Mutating a minibinder against a MerR regulatory family protein

Target, a MerR regulatory family protein: MRAAYARRMAACSEPLLRIGALAQQTGASVRSIRHYDAHGLLTSSRSANGYRVFPHACVAQVRQIQRLIATGFNLDEILGFPDCMRLVEGAQMCPETAQAHRARLQLIERQLADLERRRARLSATLAQAAPDARAATSSAAQTTRRKRAR

Starting binder: GELERLEALYDILAAELSKVHRALLEFSGSKKSRRYKELKRAKRRLSAEMTAVFHRIYDVERAAQ

All structures and binding effects described here are computed predictions, with none measured in a laboratory.

1. The outcome of S47F/F54R is a less stable predicted complex. In the starting binder, our first working design, Ser47 on helix 2 hydrogen-bonds to target His39, while Phe54 rests against target Arg31, Ser32 and His35. The variant cannot be placed reliably on the target. Phenylalanine lacks serine's hydroxyl, and arginine would bring a positive charge near target Arg31, so either mutation could be responsible. Neither is kept.

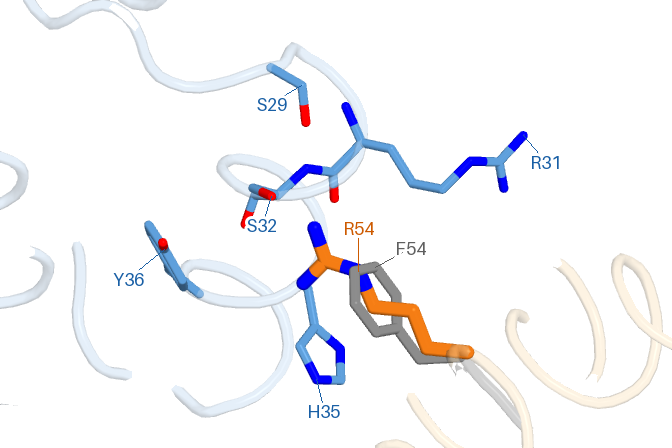
F54R, overlaid on the earlier pose, with the old side chain in gray, the new one in orange and target residues, including Arg31, Ser32 and His35, in blue. Only one of the repeated predictions is pictured each time, with dashes for its possible hydrogen bonds; only those that persist from model to model count as bonds in the text.

2. The computed binding call for L17P/M50F is a loss. Binder Leu17 on helix 1 and Met50 on helix 2 both lie against target His39, and the variant's contacts are uncertain. Proline may disrupt the first helix, and a rigid phenylalanine may not fit where a flexible methionine does. The working design stays as it is.

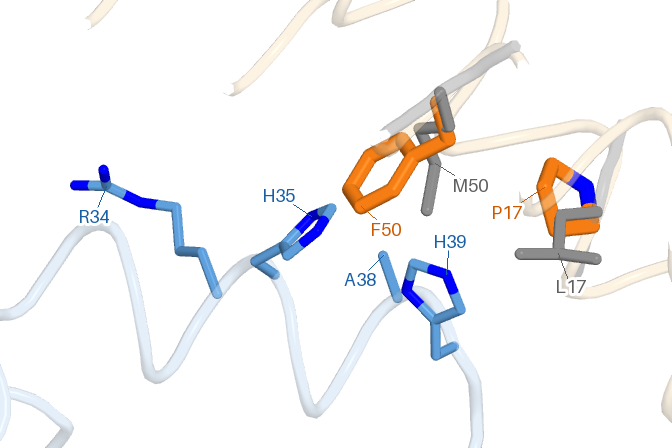
L17P and M50F, overlaid on the earlier pose, near target Arg34, His35, Ala38 and His39.

3. Let's talk about E61R, which is predicted to hurt binding. Glu61, near the end of binder helix 2, forms a salt bridge with target Arg31. With arginine there, no dependable binding arrangement emerges, probably because attraction has turned into repulsion. The glutamate stays.

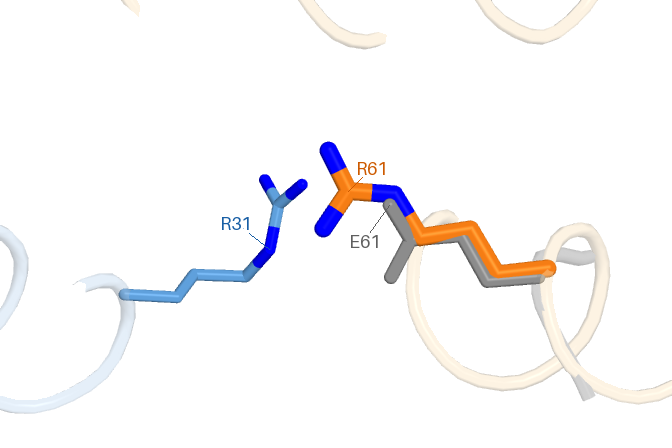
E61R, overlaid on the earlier pose, beside target Arg31.

4. Under evaluation next is K43D/F54S, modelled as a looser binder than the working design. Lys43 on binder helix 2 only grazes target Leu79, but an aspartate there could repel nearby target Asp76. Serine, meanwhile, is too small to cover the surface that binder Phe54 occupies. The variant's placement is unresolved, and both mutations are dropped.

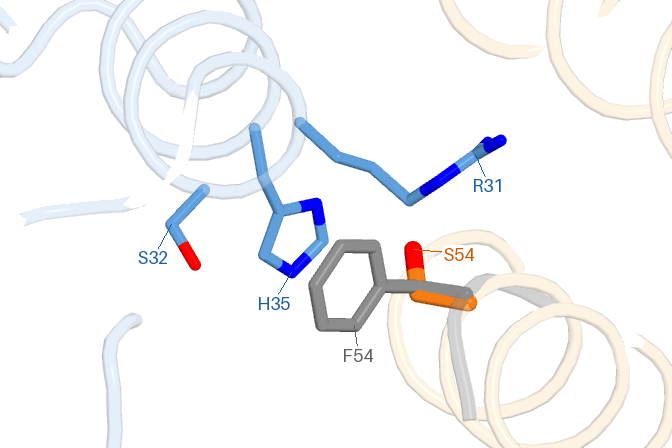
F54S, overlaid on the earlier pose, with target Arg31, Ser32 and His35.

5. Swapping in Y10P/R44Y is expected to leave the binder weaker. Tyr10 on binder helix 1 both leans on target His35 and hydrogen-bonds to it, whereas Arg44 on helix 2 just brushes target Asp76. The new contacts cannot be assigned with confidence. Proline removes the aromatic ring and hydroxyl and tends to break helices, while losing arginine may reduce attraction to the aspartate. The pair is set aside.

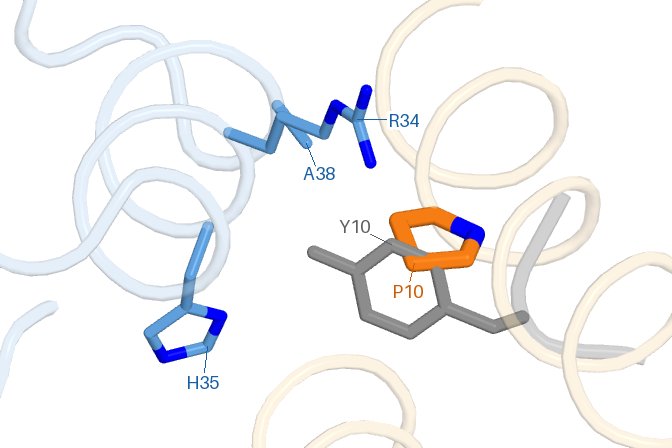
Y10P with target Arg34, His35 and Ala38.

6. Y10T/L17I destabilizes the modelled complex, and the variant has no clear position on the target. Threonine has a hydroxyl but is probably too short to reach target His35 as binder Tyr10 does. Isoleucine branches closer to the backbone than binder Leu17 and may fit less well against target His39. Neither mutation goes forward.

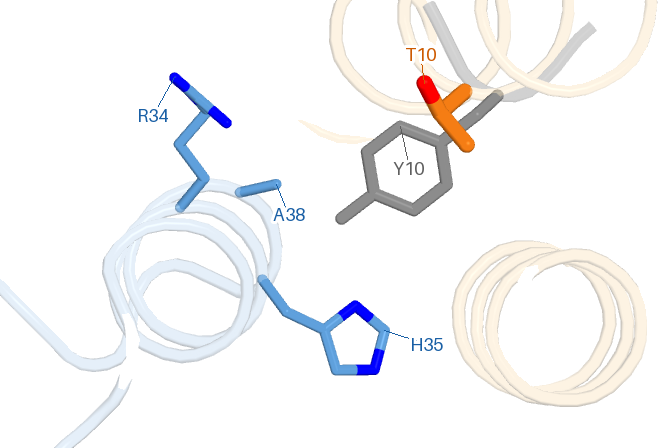
Y10T, overlaid on the earlier pose, near target Arg34, His35 and Ala38.

7. For S47F/E61Q, the predicted call is a loss of binding. Phenylalanine cannot reproduce the hydrogen bond from binder Ser47 to target His39. Glutamine keeps the shape of binder Glu61 but lacks the charge for a salt bridge with target Arg31. Either change could explain the result, and the variant, which docks unconvincingly, is discarded.

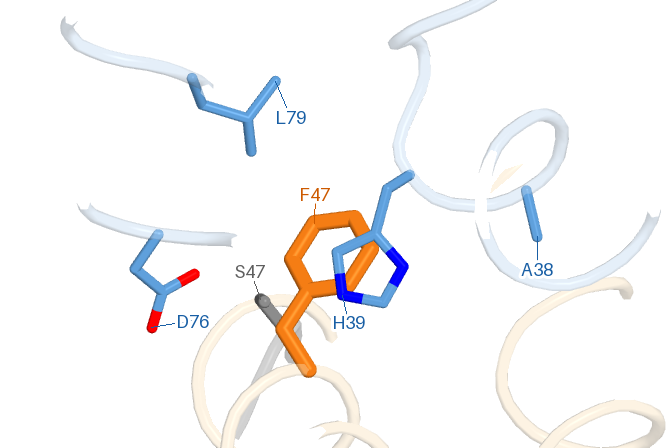
S47F among target Ala38, His39, Asp76 and Leu79.

8. Consider I57Q/E61V, which hurts predicted binding. On binder helix 2, Ile57 gives target Arg31 a nonpolar surface to lie on, and Glu61 pairs with its charge. The mutations make the first position polar and the second nonpolar, which plausibly spoils both roles, though the new geometry is uncertain. The working design is unchanged.

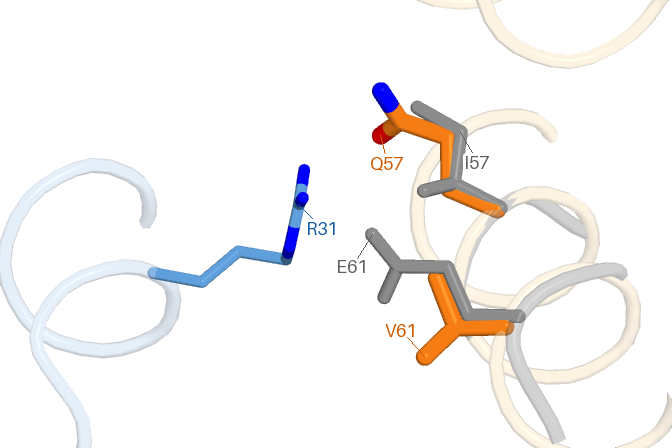
I57Q and E61V, overlaid on the earlier pose, beside target Arg31.

9. The variant being evaluated is A48S/E61F, and it is computed to bind more loosely than the working design. Ala48 on binder helix 2 has no consistent contact with the target, whereas replacing Glu61 again removes a charge partner for target Arg31. That makes E61F the likelier cause, although the mutations are not separated and no trustworthy complex results. Both are left behind.

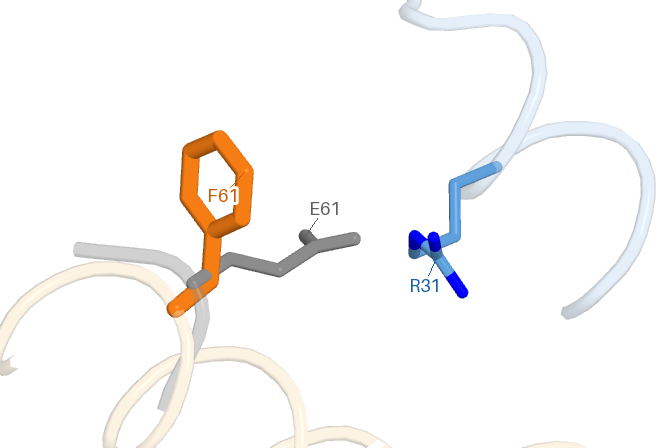
E61F, overlaid on the earlier pose, next to target Arg31.

10. Introducing F54E leaves a weaker predicted binder with no settled placement. A glutamate might seem a good match for target Arg31, but binder Phe54 also covers target Ser32 and His35. This single mutation suggests that a broad aromatic surface is worth more here than a charge, in keeping with the variants carrying arginine or serine. The phenylalanine is retained.

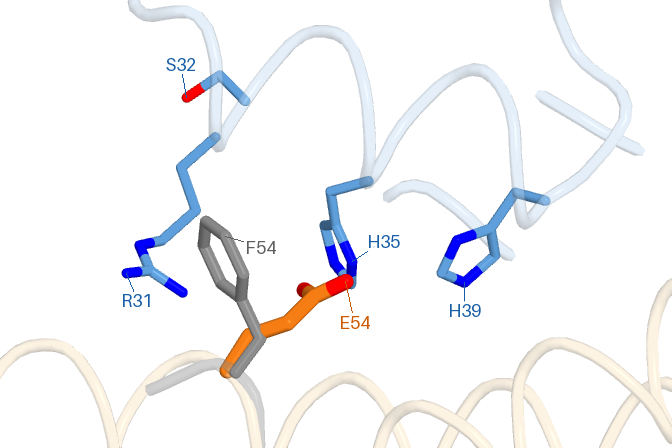
F54E, overlaid on the earlier pose, with target Arg31, Ser32, His35 and His39.

11. The predicted outcome of K43R/S47D is a destabilized complex, whose contacts remain undefined. Arginine preserves the charge of binder Lys43, at the fringe of target Leu79. Aspartate replaces the serine that hydrogen-bonds to target His39 and would put a negative charge near target Asp76, which may be the costlier change. The pair is not adopted.

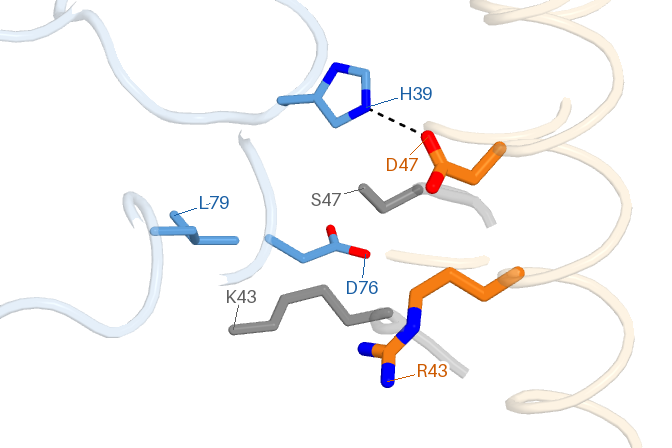
K43R and S47D near target His39, Asp76 and Leu79.

12. The modelled binding call for H21F/T51H is a loss. His21 on binder helix 1 lightly contacts target Gly40 and Leu79, and Thr51 on helix 2 skims target His35 and His39. Larger side chains might crowd the interface, but such faint contacts and an uncertain new arrangement do not explain the result. Neither mutation is kept.

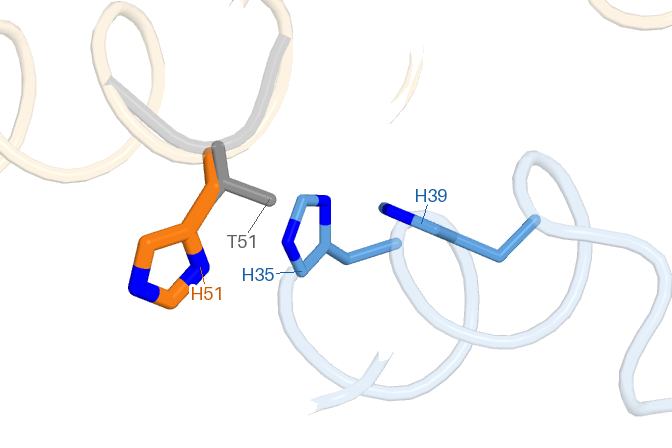
T51H, overlaid on the earlier pose, with target His35 and His39.

13. Let's turn to M50L, which is predicted to help binding. Met50 on binder helix 2 sits against target His39, whereas Leu50 settles against target His35. Leucine is also nonpolar and suits a helix, but it is shorter and less flexible, so it may fill the space by these histidines with less loss of freedom. M50L enters the working design.

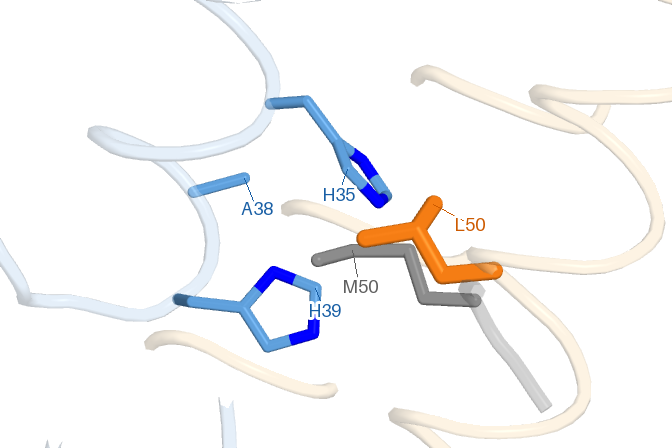
M50L with target His35, Ala38 and His39.

14. Now under evaluation is S47M/I57D, expected to be a far looser binder than the new working design. Methionine removes the binder hydroxyl that bonds to target His39 and adds bulk. Aspartate could in principle attract target Arg31, but it gives up the nonpolar support of binder Ile57. The variant finds no credible fit on the target and is dropped.

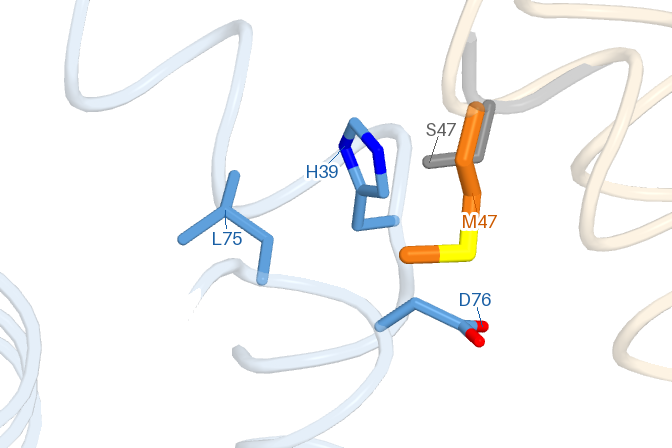
S47M, overlaid on the earlier pose, near target His39, Leu75 and Asp76.

15. Swapping in L17H leaves the binder weaker in the prediction. Binder Leu17 offers a nonpolar surface to target His39, and a flatter, more polar histidine may replace it poorly in these surroundings. The variant's contacts are too uncertain to confirm this. The working design still carries only M50L.

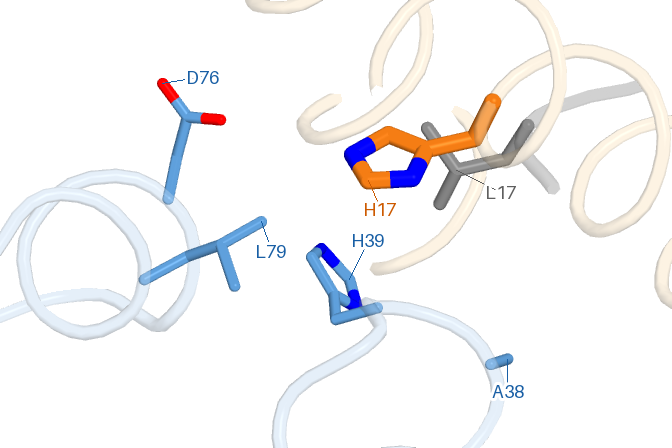
L17H among target Ala38, His39, Asp76 and Leu79.

16. Y10R/A14L greatly destabilizes the computed complex, leaving the binder's position in doubt. Arginine replaces the ring and hydroxyl with which binder Tyr10 holds target His35, and it would sit near positively charged target Arg31 and Arg34. One turn along helix 1, Ala14 only just reaches target Ala38, where leucine may be too bulky. Both mutations are rejected.

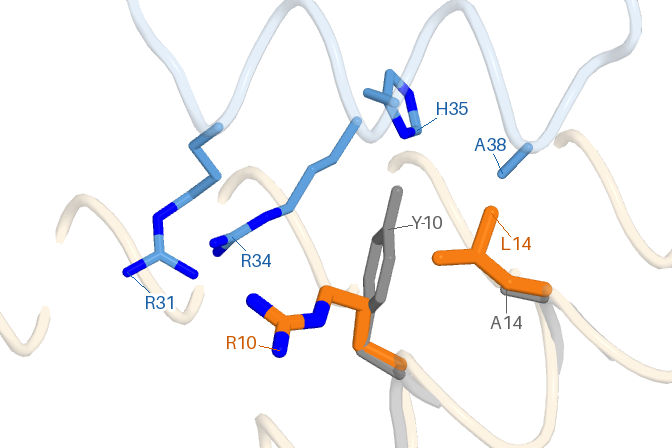
Y10R and A14L, overlaid on the earlier pose, with target Arg31, Arg34, His35 and Ala38.

17. The predicted binding call for H21V/K43R is a large gain. In the working design, binder His21 now rests on target Leu79, and Lys43 forms a salt bridge with target Asp76. Binder Arg43 keeps that bridge and also lies against Leu79, while the smaller Val21 makes only glancing contact with target His39 and Gly40. Binder Arg44 gains contact with target Asp76 too. Valine may make room for the arginine to serve both target residues, but neither mutation is tested alone. Both are carried forward.

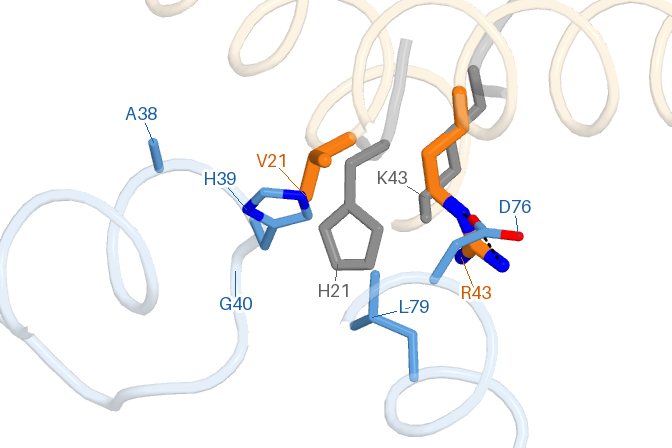
H21V and K43R near target His39, Gly40, Asp76 and Leu79.

18. Let's look at L17H/Y58G, which helps modelled binding. Binder His17 lies against target His39 as leucine did. On helix 2, Tyr58 has no lasting target contact, and its replacement, Gly58, grazes target Arg31. Elsewhere, binder Ser47 gains contact with target Asp76, Leu50 meets target His39, and Phe54 adds a backbone hydrogen bond with target Arg31. That arginine loses its salt bridge to binder Glu7 and its contact with Ile57, suggesting that the binder shifts a little. Since L17H alone was unfavorable earlier, the gain may reflect Y58G, the presence of H21V/K43R, or their combination. Both mutations are kept.

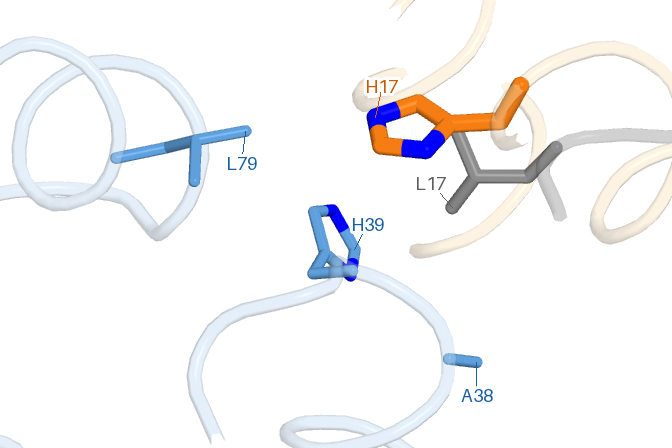
L17H with target Ala38, His39 and Leu79.

The best design overall carries L17H/H21V/K43R/M50L/Y58G. It has a confidently modelled interface and is predicted to bind far better than the start.

Final binder: GELERLEALYDILAAEHSKVVRALLEFSGSKKSRRYKELKRARRRLSAELTAVFHRIGDVERAAQ

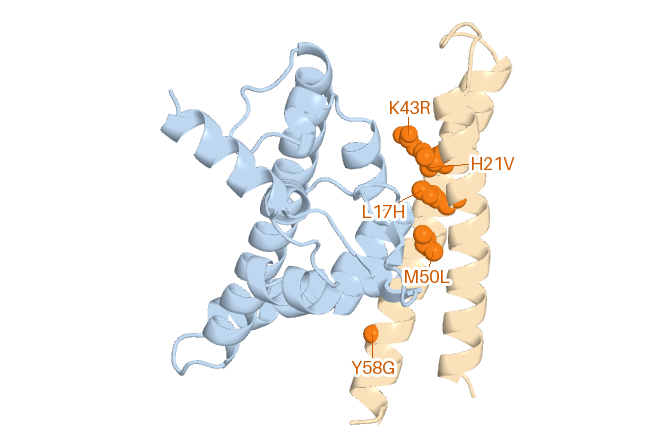
The whole final complex, with the target in pale blue, the binder in pale orange and the side chains that differ from the start as orange spheres.

The predictions favor a binder that covers target His35 and His39 and places a complementary charge on either side. At the center, they favor aromatic residues at binder positions 10 and 54: Tyr10 hydrogen-bonds to target His35 and also contacts Ala38, while Phe54 spans target Arg31, Ser32 and His35. Small hydroxyl side chains suit binder positions 47 and 51, where serine bonds to target His39 and threonine to target His35. Leucine is preferred to methionine at position 50, and position 17 can meet target His39 with leucine or, depending on the other mutations, histidine.

On the flanks, the predictions favor an acidic binder Glu61 opposite target Arg31, and a basic Arg43, accompanied by the smaller Val21, opposite target Asp76 and Leu79. They argue against removing the negative charge at position 61 or the ring at position 54. Variants that replace Tyr10 or Ser47, make position 57 polar, or put proline in helix 1 also have weaker predicted binding, although each of those changes comes paired with another mutation.